Shaping a Minibinder for a MoaD/ThiS Family Protein

The surface our binder covers is a patch of largely hydrophobic strands, bordered by loops that carry polar and charged side chains. It belongs to a MoaD/ThiS family protein from the TACK group, and the binder is a helical miniprotein of 90 residues. Every structure and every change in binding here is computed by a model, not measured.

Target sequence: MKLTILFFSLFREYLGVDKIELDFNNPVSLREVLDFIDSRFNGKLSKLILNRDGSLRSDVHIVVNMNRINPMDSSKIILSDGDVIAILPAPAGG

Starting binder: MSIEEAAKLLKKVIESASPKEREKLLKLLRKIARKAEKKPKSAKEGEKEKKKIVKELKKYAGKVSPAELAILVMYIMGWYLSGDFEEYLQ

The predicted pose of the binder on its target:
């Protein structure tokens, strides 16, 4: 199962990458993917997208295959082969 | 595909379109970007919509693979959400 994750704006700048590609042998949730990426970045992703209690921040946009998702549903969203996930901050003052 | 490669691809697709087709293409690109405002859909509905949009874009970028077009679509939506989309149409 191949996934593409895209980073925009300040997230792209902070992480130093605009894209990563992952390949899993099993179905995974959006939350599991985020945690996997975070471990590869030594916790840098969680600093951008998680509250201190471990929940996803409300000021982060996540889009999965043209659907902007509710951050509270990240554990419920199961990804499929070829899915593309975009992660970016909400615009300030917007 | 990097953000710079995606921007170059978008520019190339727009520039390659005939004047008549460019108007239609720009309308399609704005339609794609504005889908970022829509409420969440089921995964099945999202996949169906992705395939439809990629097929429409393929008409303007026949040499670009469907996988690359799917990624470009996601960049367009991301640019819209970050407030940068109209800059990439220039």
């Amino acid at each position: 199962m191949k996934l593409t994750i895209l980073f925009f704006s300040l997230f792209r700048e902070y992480l130093g990458v605009d894209k990563i590609e992952l390949d899993f042998n099993n179905p995974v949730s959006l939350r599991e993917v985020l945690d996997f990426i975070d471990s590869r970045f030594n916790g840098k992703l969680s600093k951008l997208i998680l509250n201190r209690d471990g929940s996803l921040r409300s000021d982060v946009h996540i889009v999965v295959n043209m659907n902007r998702i509710n951050p509270m549903d990240s554990s419920k969203i199961i990804l499929s082969d070829g899915d593309v996930i975009a992660i970016l901050p909400a615009p300030a003052g917007g | 595909m990097s953000i710079e490669e995606a921007a170059k691809l978008l520019k190339k697709v727009i520039e390659s379109a005939s004047p008549k087709e460019r108007e239609k293409l720009l309308k399609l690109l704005r339609k794609i970007a504005r889908k970022a405002e829509k409420k969440p859909k089921s995964a099945k509905e999202g996949e169906k919509e992705k395939k439809k949009i990629v097929k429409e874009l393929k008409k303007y970028a026949g040499k670009v693979s469907p996988a690359e077009l799917a990624i470009l679509v996601m960049y367009i939506m991301g640019w819209y959400l970050s407030g940068d989309f109209e800059e990439y149409l220039q």

Each mutant is built from the baseline, the best design so far, and compared with it. Substitutions are always in the binder.

Problem: What happens when I3H puts a polar ring near the start of helix 1?

Solution: Predicted affinity rises, and this mutant becomes the baseline. Histidine keeps isoleucine's contacts with target R12 and D18, while adding packing against target F8 and a hydrogen bond to the backbone of F7. A ring that can both pack and hydrogen bond seems to suit this mixed edge.

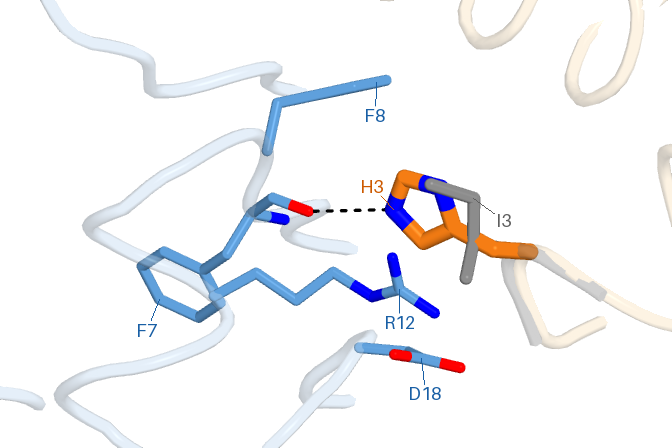
I3H beside target F7, F8, R12 and D18, with the old side chain gray, the new one orange and target residues blue. These views use one predicted model apiece and draw its polar contacts as dashes; a bond that most other predictions lack is treated as absent in the text.

Problem: How does A36E+E49H, in helices 2 and 3, fare?

Solution: It is a far poorer predicted binder. In the baseline, the backbone of A36 hydrogen bonds to target R68, and E49 lies against target M66. The mutant cannot be placed reliably, so its contacts are unknown and neither substitution can be singled out.

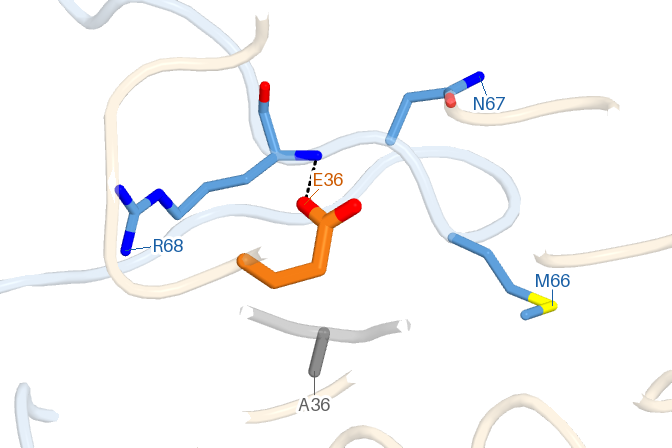
A36E near target M66, N67 and R68.

Problem: What about K35R+L81P, in helices 2 and 4?

Solution: Predicted affinity falls sharply, and no dependable complex emerges. Binder K35 normally rests on target M66, and L81 on target H61 and L88. Proline may distort helix 4 while removing leucine's packing, though the arginine could also contribute.

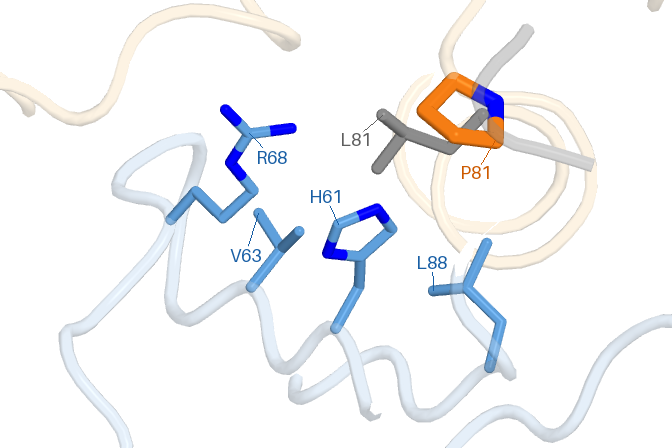
L81P laid onto the earlier pose, with target H61, V63, R68 and L88.

Problem: Suppose helix 4 gains bulk at one site and loses it at another, through G78Y+L81V. What follows?

Solution: The mutant underperforms badly in silico, and its placement is uncertain. Binder G78 grazes target F8 and L88, possibly leaving no room for tyrosine. Valine may also fall short of target H61 and L88, which leucine reaches.

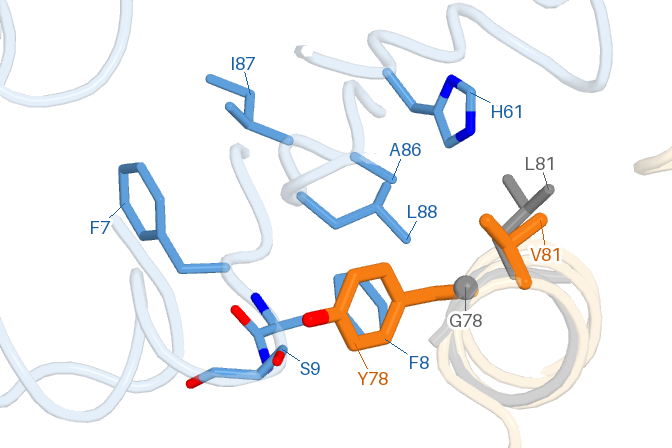
G78Y+L81V laid onto the earlier pose, near target F8, H61 and L88.

Problem: Where does E49Y+Y75M, in helices 3 and 4, take us?

Solution: To a much poorer predicted binder, with no trustworthy binding geometry. Binder E49 ordinarily meets target M66, while Y75 covers target L6 and F8. Flexible methionine may be a poor replacement for a flat ring on that strand, but its effect is not isolated.

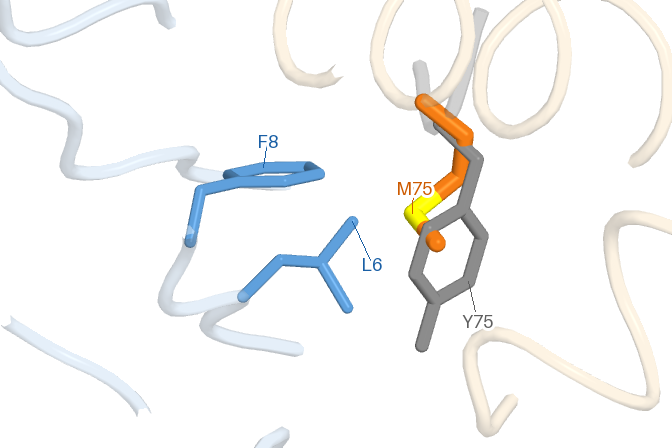
Y75M beside target L6 and F8.

Problem: What does K39P+P40G+S82M do, changing both the loop after helix 2 and a site in helix 4?

Solution: It outperforms the baseline in silico, and all three substitutions carry forward. The old residues only brush the target. Now P39 leans on target R68, the G40 backbone hydrogen bonds to target N67 and R68, and M82 settles against target F8, L88 and P89. Glycine's flexibility and methionine's hydrophobic reach are both plausible contributors.

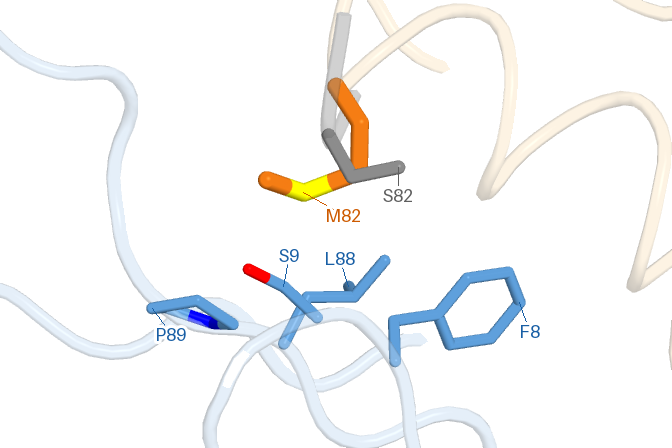
S82M among target F8, S9, L88 and P89.

Problem: How does helix 3 respond to K50L+I53M?

Solution: The mutant is a better predicted binder and our new baseline. L50 gives up lysine's hydrogen bond to the target G82 backbone but still touches target N65 and M66. M53, like isoleucine, contacts M66. A more hydrophobic surround for that target methionine may outweigh the lost bond.

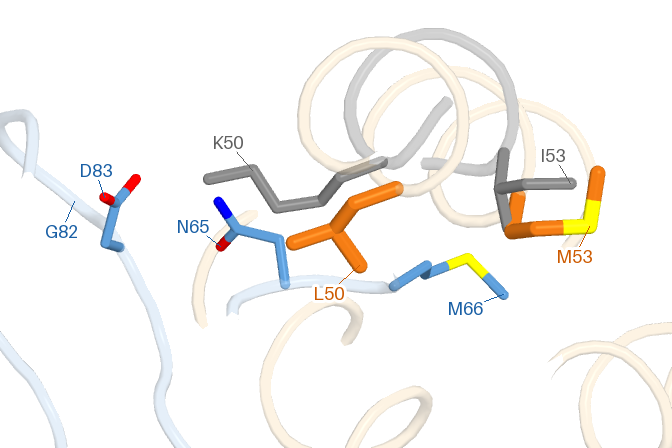
K50L+I53M with target N65, M66, G82 and D83.

Problem: What would you expect from M53Q+L81A, in helices 3 and 4?

Solution: Predicted affinity is about level, so the baseline stands. Q53 still meets target M66, but A81 loses leucine's packing on target H61, R68 and L88, merely skimming L88 and P91. Backbone hydrogen bonds to target N67 and R68 also disappear. The contacts do not explain why these losses cost so little.

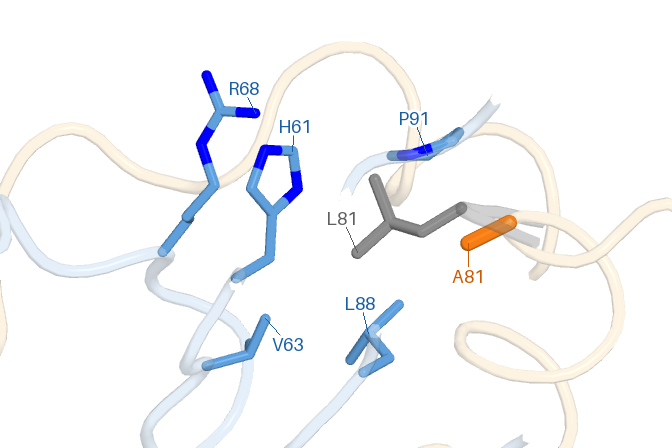
L81A near target H61, R68, L88 and P91.

Problem: What if M1D+S2Y+M74Y alters the amino terminus and helix 4 together?

Solution: Predicted affinity falls steeply, leaving no credible pose. In the baseline, M1 and S2 lie by target K19 and D18 respectively, while M74 fits against target V63, N65 and V84. Tyrosine could crowd that site, or the new aspartate could repel target D18.

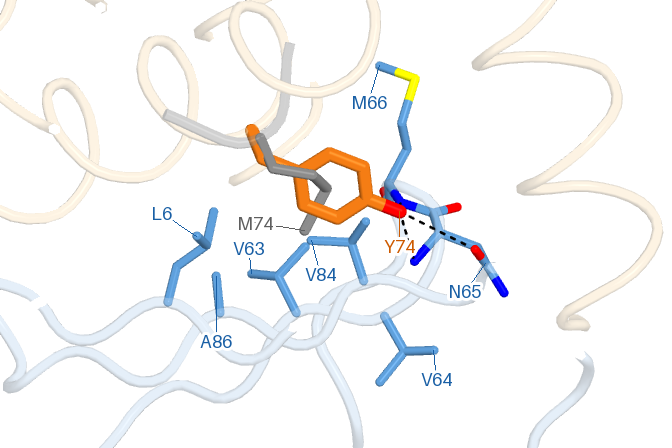
M74Y facing target V63, N65, M66 and V84.

Problem: And M1R alone, at the tip of the chain?

Solution: It outperforms in silico and is kept. Arginine only trades a faint contact with target K19 for one with D18, but its neighbors rearrange. Binder S2 and H3 gain hydrogen bonds to D18, while H3 lets go of target F7 and F8. The benefit may therefore be indirect.

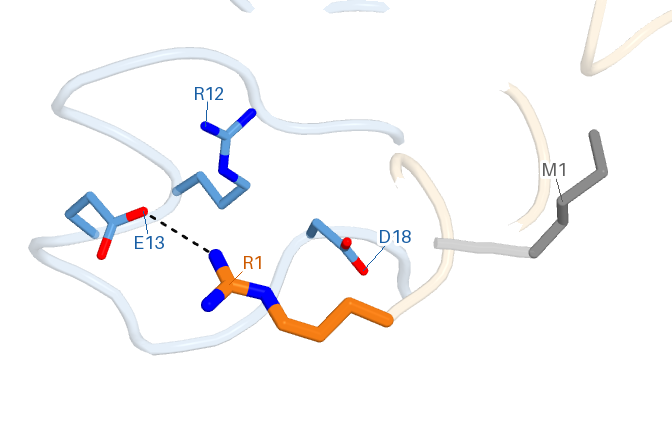
M1R with target R12, E13 and D18, the old binder laid onto the new pose.

Problem: Does it matter if M74I puts a branched side chain into helix 4?

Solution: Predicted binding hardly moves, and M74 stays. Isoleucine retains target N65 and V84 and exchanges V63 for L6 and M66. This site apparently accepts another aliphatic residue of similar size.

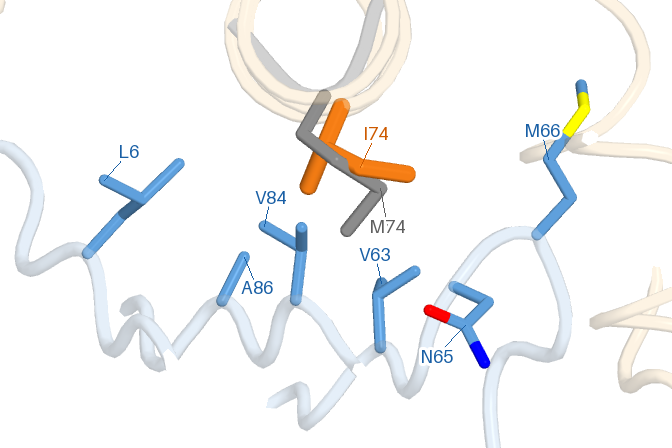
M74I among target L6, V63, N65, M66 and V84.

Problem: What comes of adding two aromatic rings to helix 4 with M74F+M82F?

Solution: A far poorer predicted binder results, with no reliable arrangement on the target. Binder M74 normally lies on target V63, N65 and V84, and M82 on target S9, L88 and P89. Rigid rings may fail to fit where methionines can bend, though this pair cannot apportion the blame.

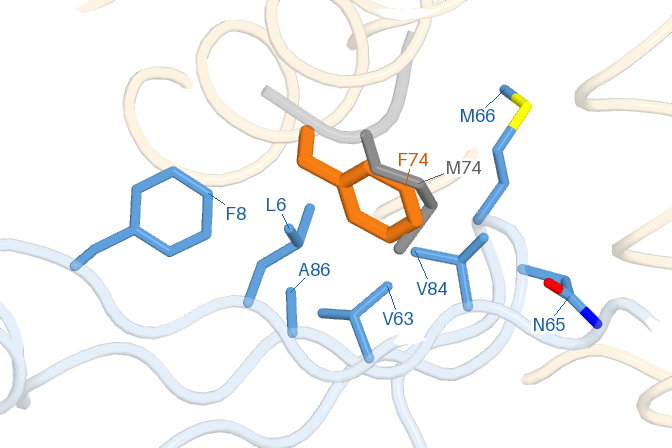
M74F near target L6, V63, N65 and V84.

Problem: How about a ring elsewhere in helix 4, through M77Y?

Solution: It roughly ties with the baseline in silico and is not adopted. Tyrosine preserves methionine's contact with target M66 and adds V63. There seems to be room for a ring, but extra contact need not bring a gain.

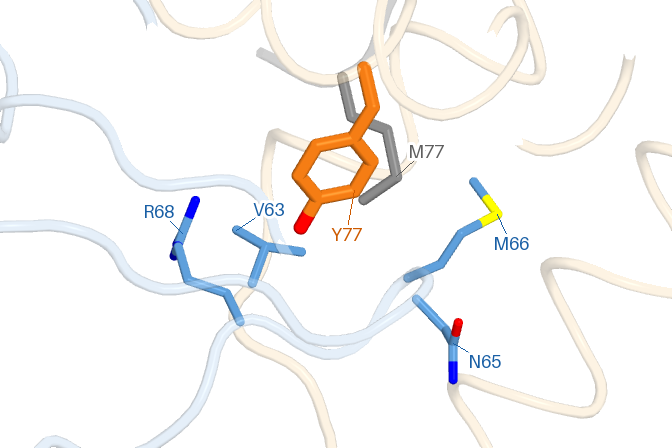
M77Y beside target V63, N65, M66 and R68.

Problem: What happens when G40L adds a side chain to the loop after helix 2?

Solution: Predicted affinity falls. Leucine touches target N67 and keeps the backbone hydrogen bond to it, but the backbone pairing with target R68 is gone. Glycine probably allows a loop shape that leucine adopts less easily.

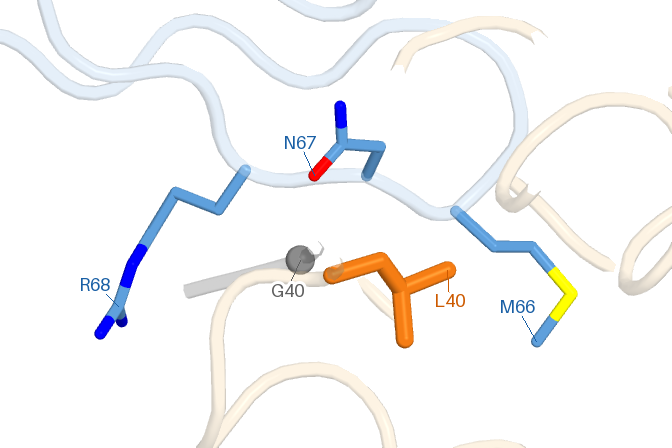
G40L next to target M66, N67 and R68.

Problem: What if G40P+M82S restores the starting residues in that loop position and in helix 4?

Solution: The mutant underperforms in silico. Proline meets target M66 and still bonds to N67 but, like leucine, loses the pairing with R68. Serine scarcely reaches target L88 and misses S9 and P89. Either loss could matter.

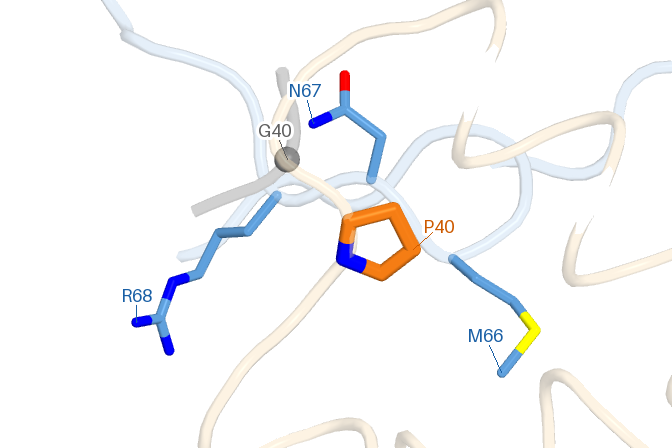
G40P alongside target M66, N67 and R68.

Problem: How does M82F in helix 4 behave by itself?

Solution: It is a poorer predicted binder, though the drop is smaller than with M74F included. Phenylalanine keeps methionine's contacts with target S9, L88 and P89 and adds P91. The contacts alone do not explain the decline.

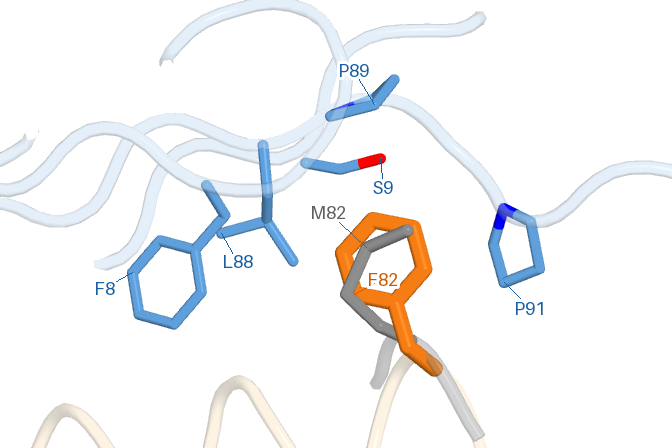
M82F against target S9, L88, P89 and P91.

Problem: What do two lysines accomplish in P39K+E47K, one in the loop and one in helix 3?

Solution: Predicted affinity rises, and both join the baseline. Binder E47 sits near the like charge of target D83, whereas K47 forms a salt bridge with it, contacts target N65, and hydrogen bonds to S80 and the D81 backbone. K39 retains proline's contact with target R68 despite their shared positive charge. The reversal at 47 is the likelier source of the gain, although it is not tested alone.

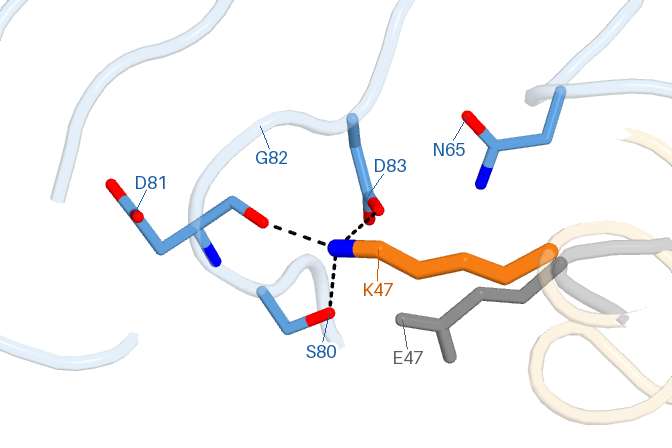
E47K with target N65, S80, D81 and D83.

Problem: What is the effect of removing a hydroxyl from helix 4 with Y75F?

Solution: Predicted affinity plunges, and the mutant has no convincing pose. Tyrosine lies across target L6 and F8, which phenylalanine should also be able to do. No hydrogen bond is identified for the hydroxyl, so the contacts leave this large effect unexplained.

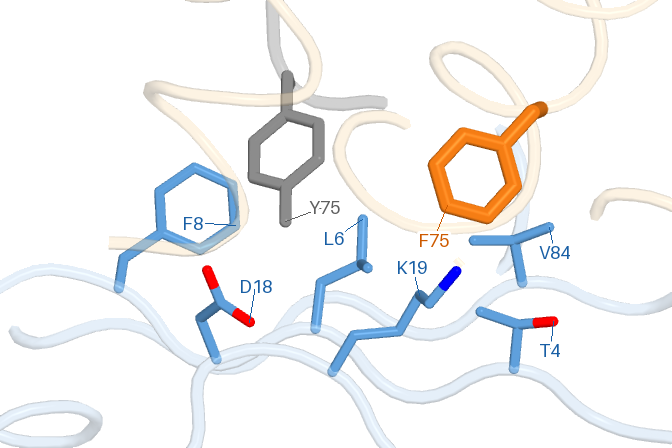
Y75F laid onto the earlier pose, near target L6, F8, D18 and K19.

Problem: How does H3R+G78V, in helices 1 and 4, compare?

Solution: It underperforms by a wide margin in silico. R3 keeps the backbone bond to target D18, but loses histidine's side-chain bond and brings positive charge near target R12. V78 presses on target F8 and L88, which glycine only grazes, while binder W79, L81 and M82 lose contact with target F8, H61 and S9 respectively. Repulsion and a helix wedged outward are both possible causes.

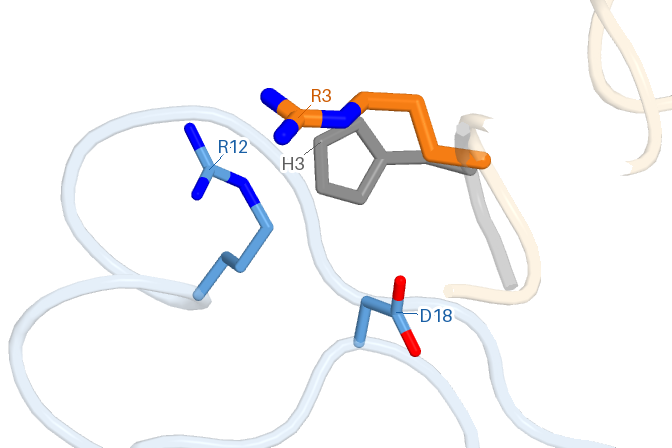
H3R beside target R12 and D18.

The best design is the baseline reached with P39K+E47K, a far better predicted binder than the start. It carries M1R+I3H+P40G+E47K+K50L+I53M+S82M, with position 39 back at its original lysine.

Final binder: RSHEEAAKLLKKVIESASPKEREKLLKLLRKIARKAEKKGKSAKEGKKELKKMVKELKKYAGKVSPAELAILVMYIMGWYLMGDFEEYLQ

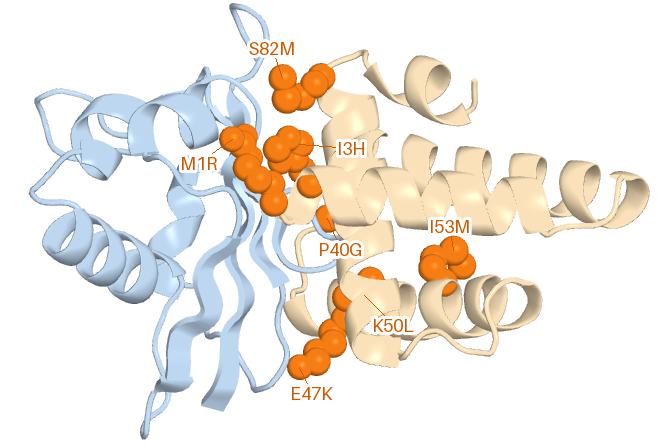
The final complex, with the target pale blue, the binder pale orange and side chains that differ from the start as orange spheres.

What, then, does this target want? The predictions favor a hydrophobic helix 4 across its strands, with methionine or isoleucine at binder position 74, tyrosine specifically at 75, and methionine at 82, reaching target L88 and P89. They also favor surrounding target M66 with nonpolar side chains such as binder L50, M53, V73 and M77, although 53 and 77 allow some variation.

Around that core, the predictions favor polar complementarity: histidine at binder position 3, with arginine at 1, near target D18, glycine at 40 for backbone pairing with target R68, and probably lysine at 47 opposite target D83. They disfavor leucine at 40 and phenylalanine at 75 or 82. Aromatic rings at 74, added bulk at 78 and proline at 81 also look worth avoiding, though each appears only alongside other substitutions.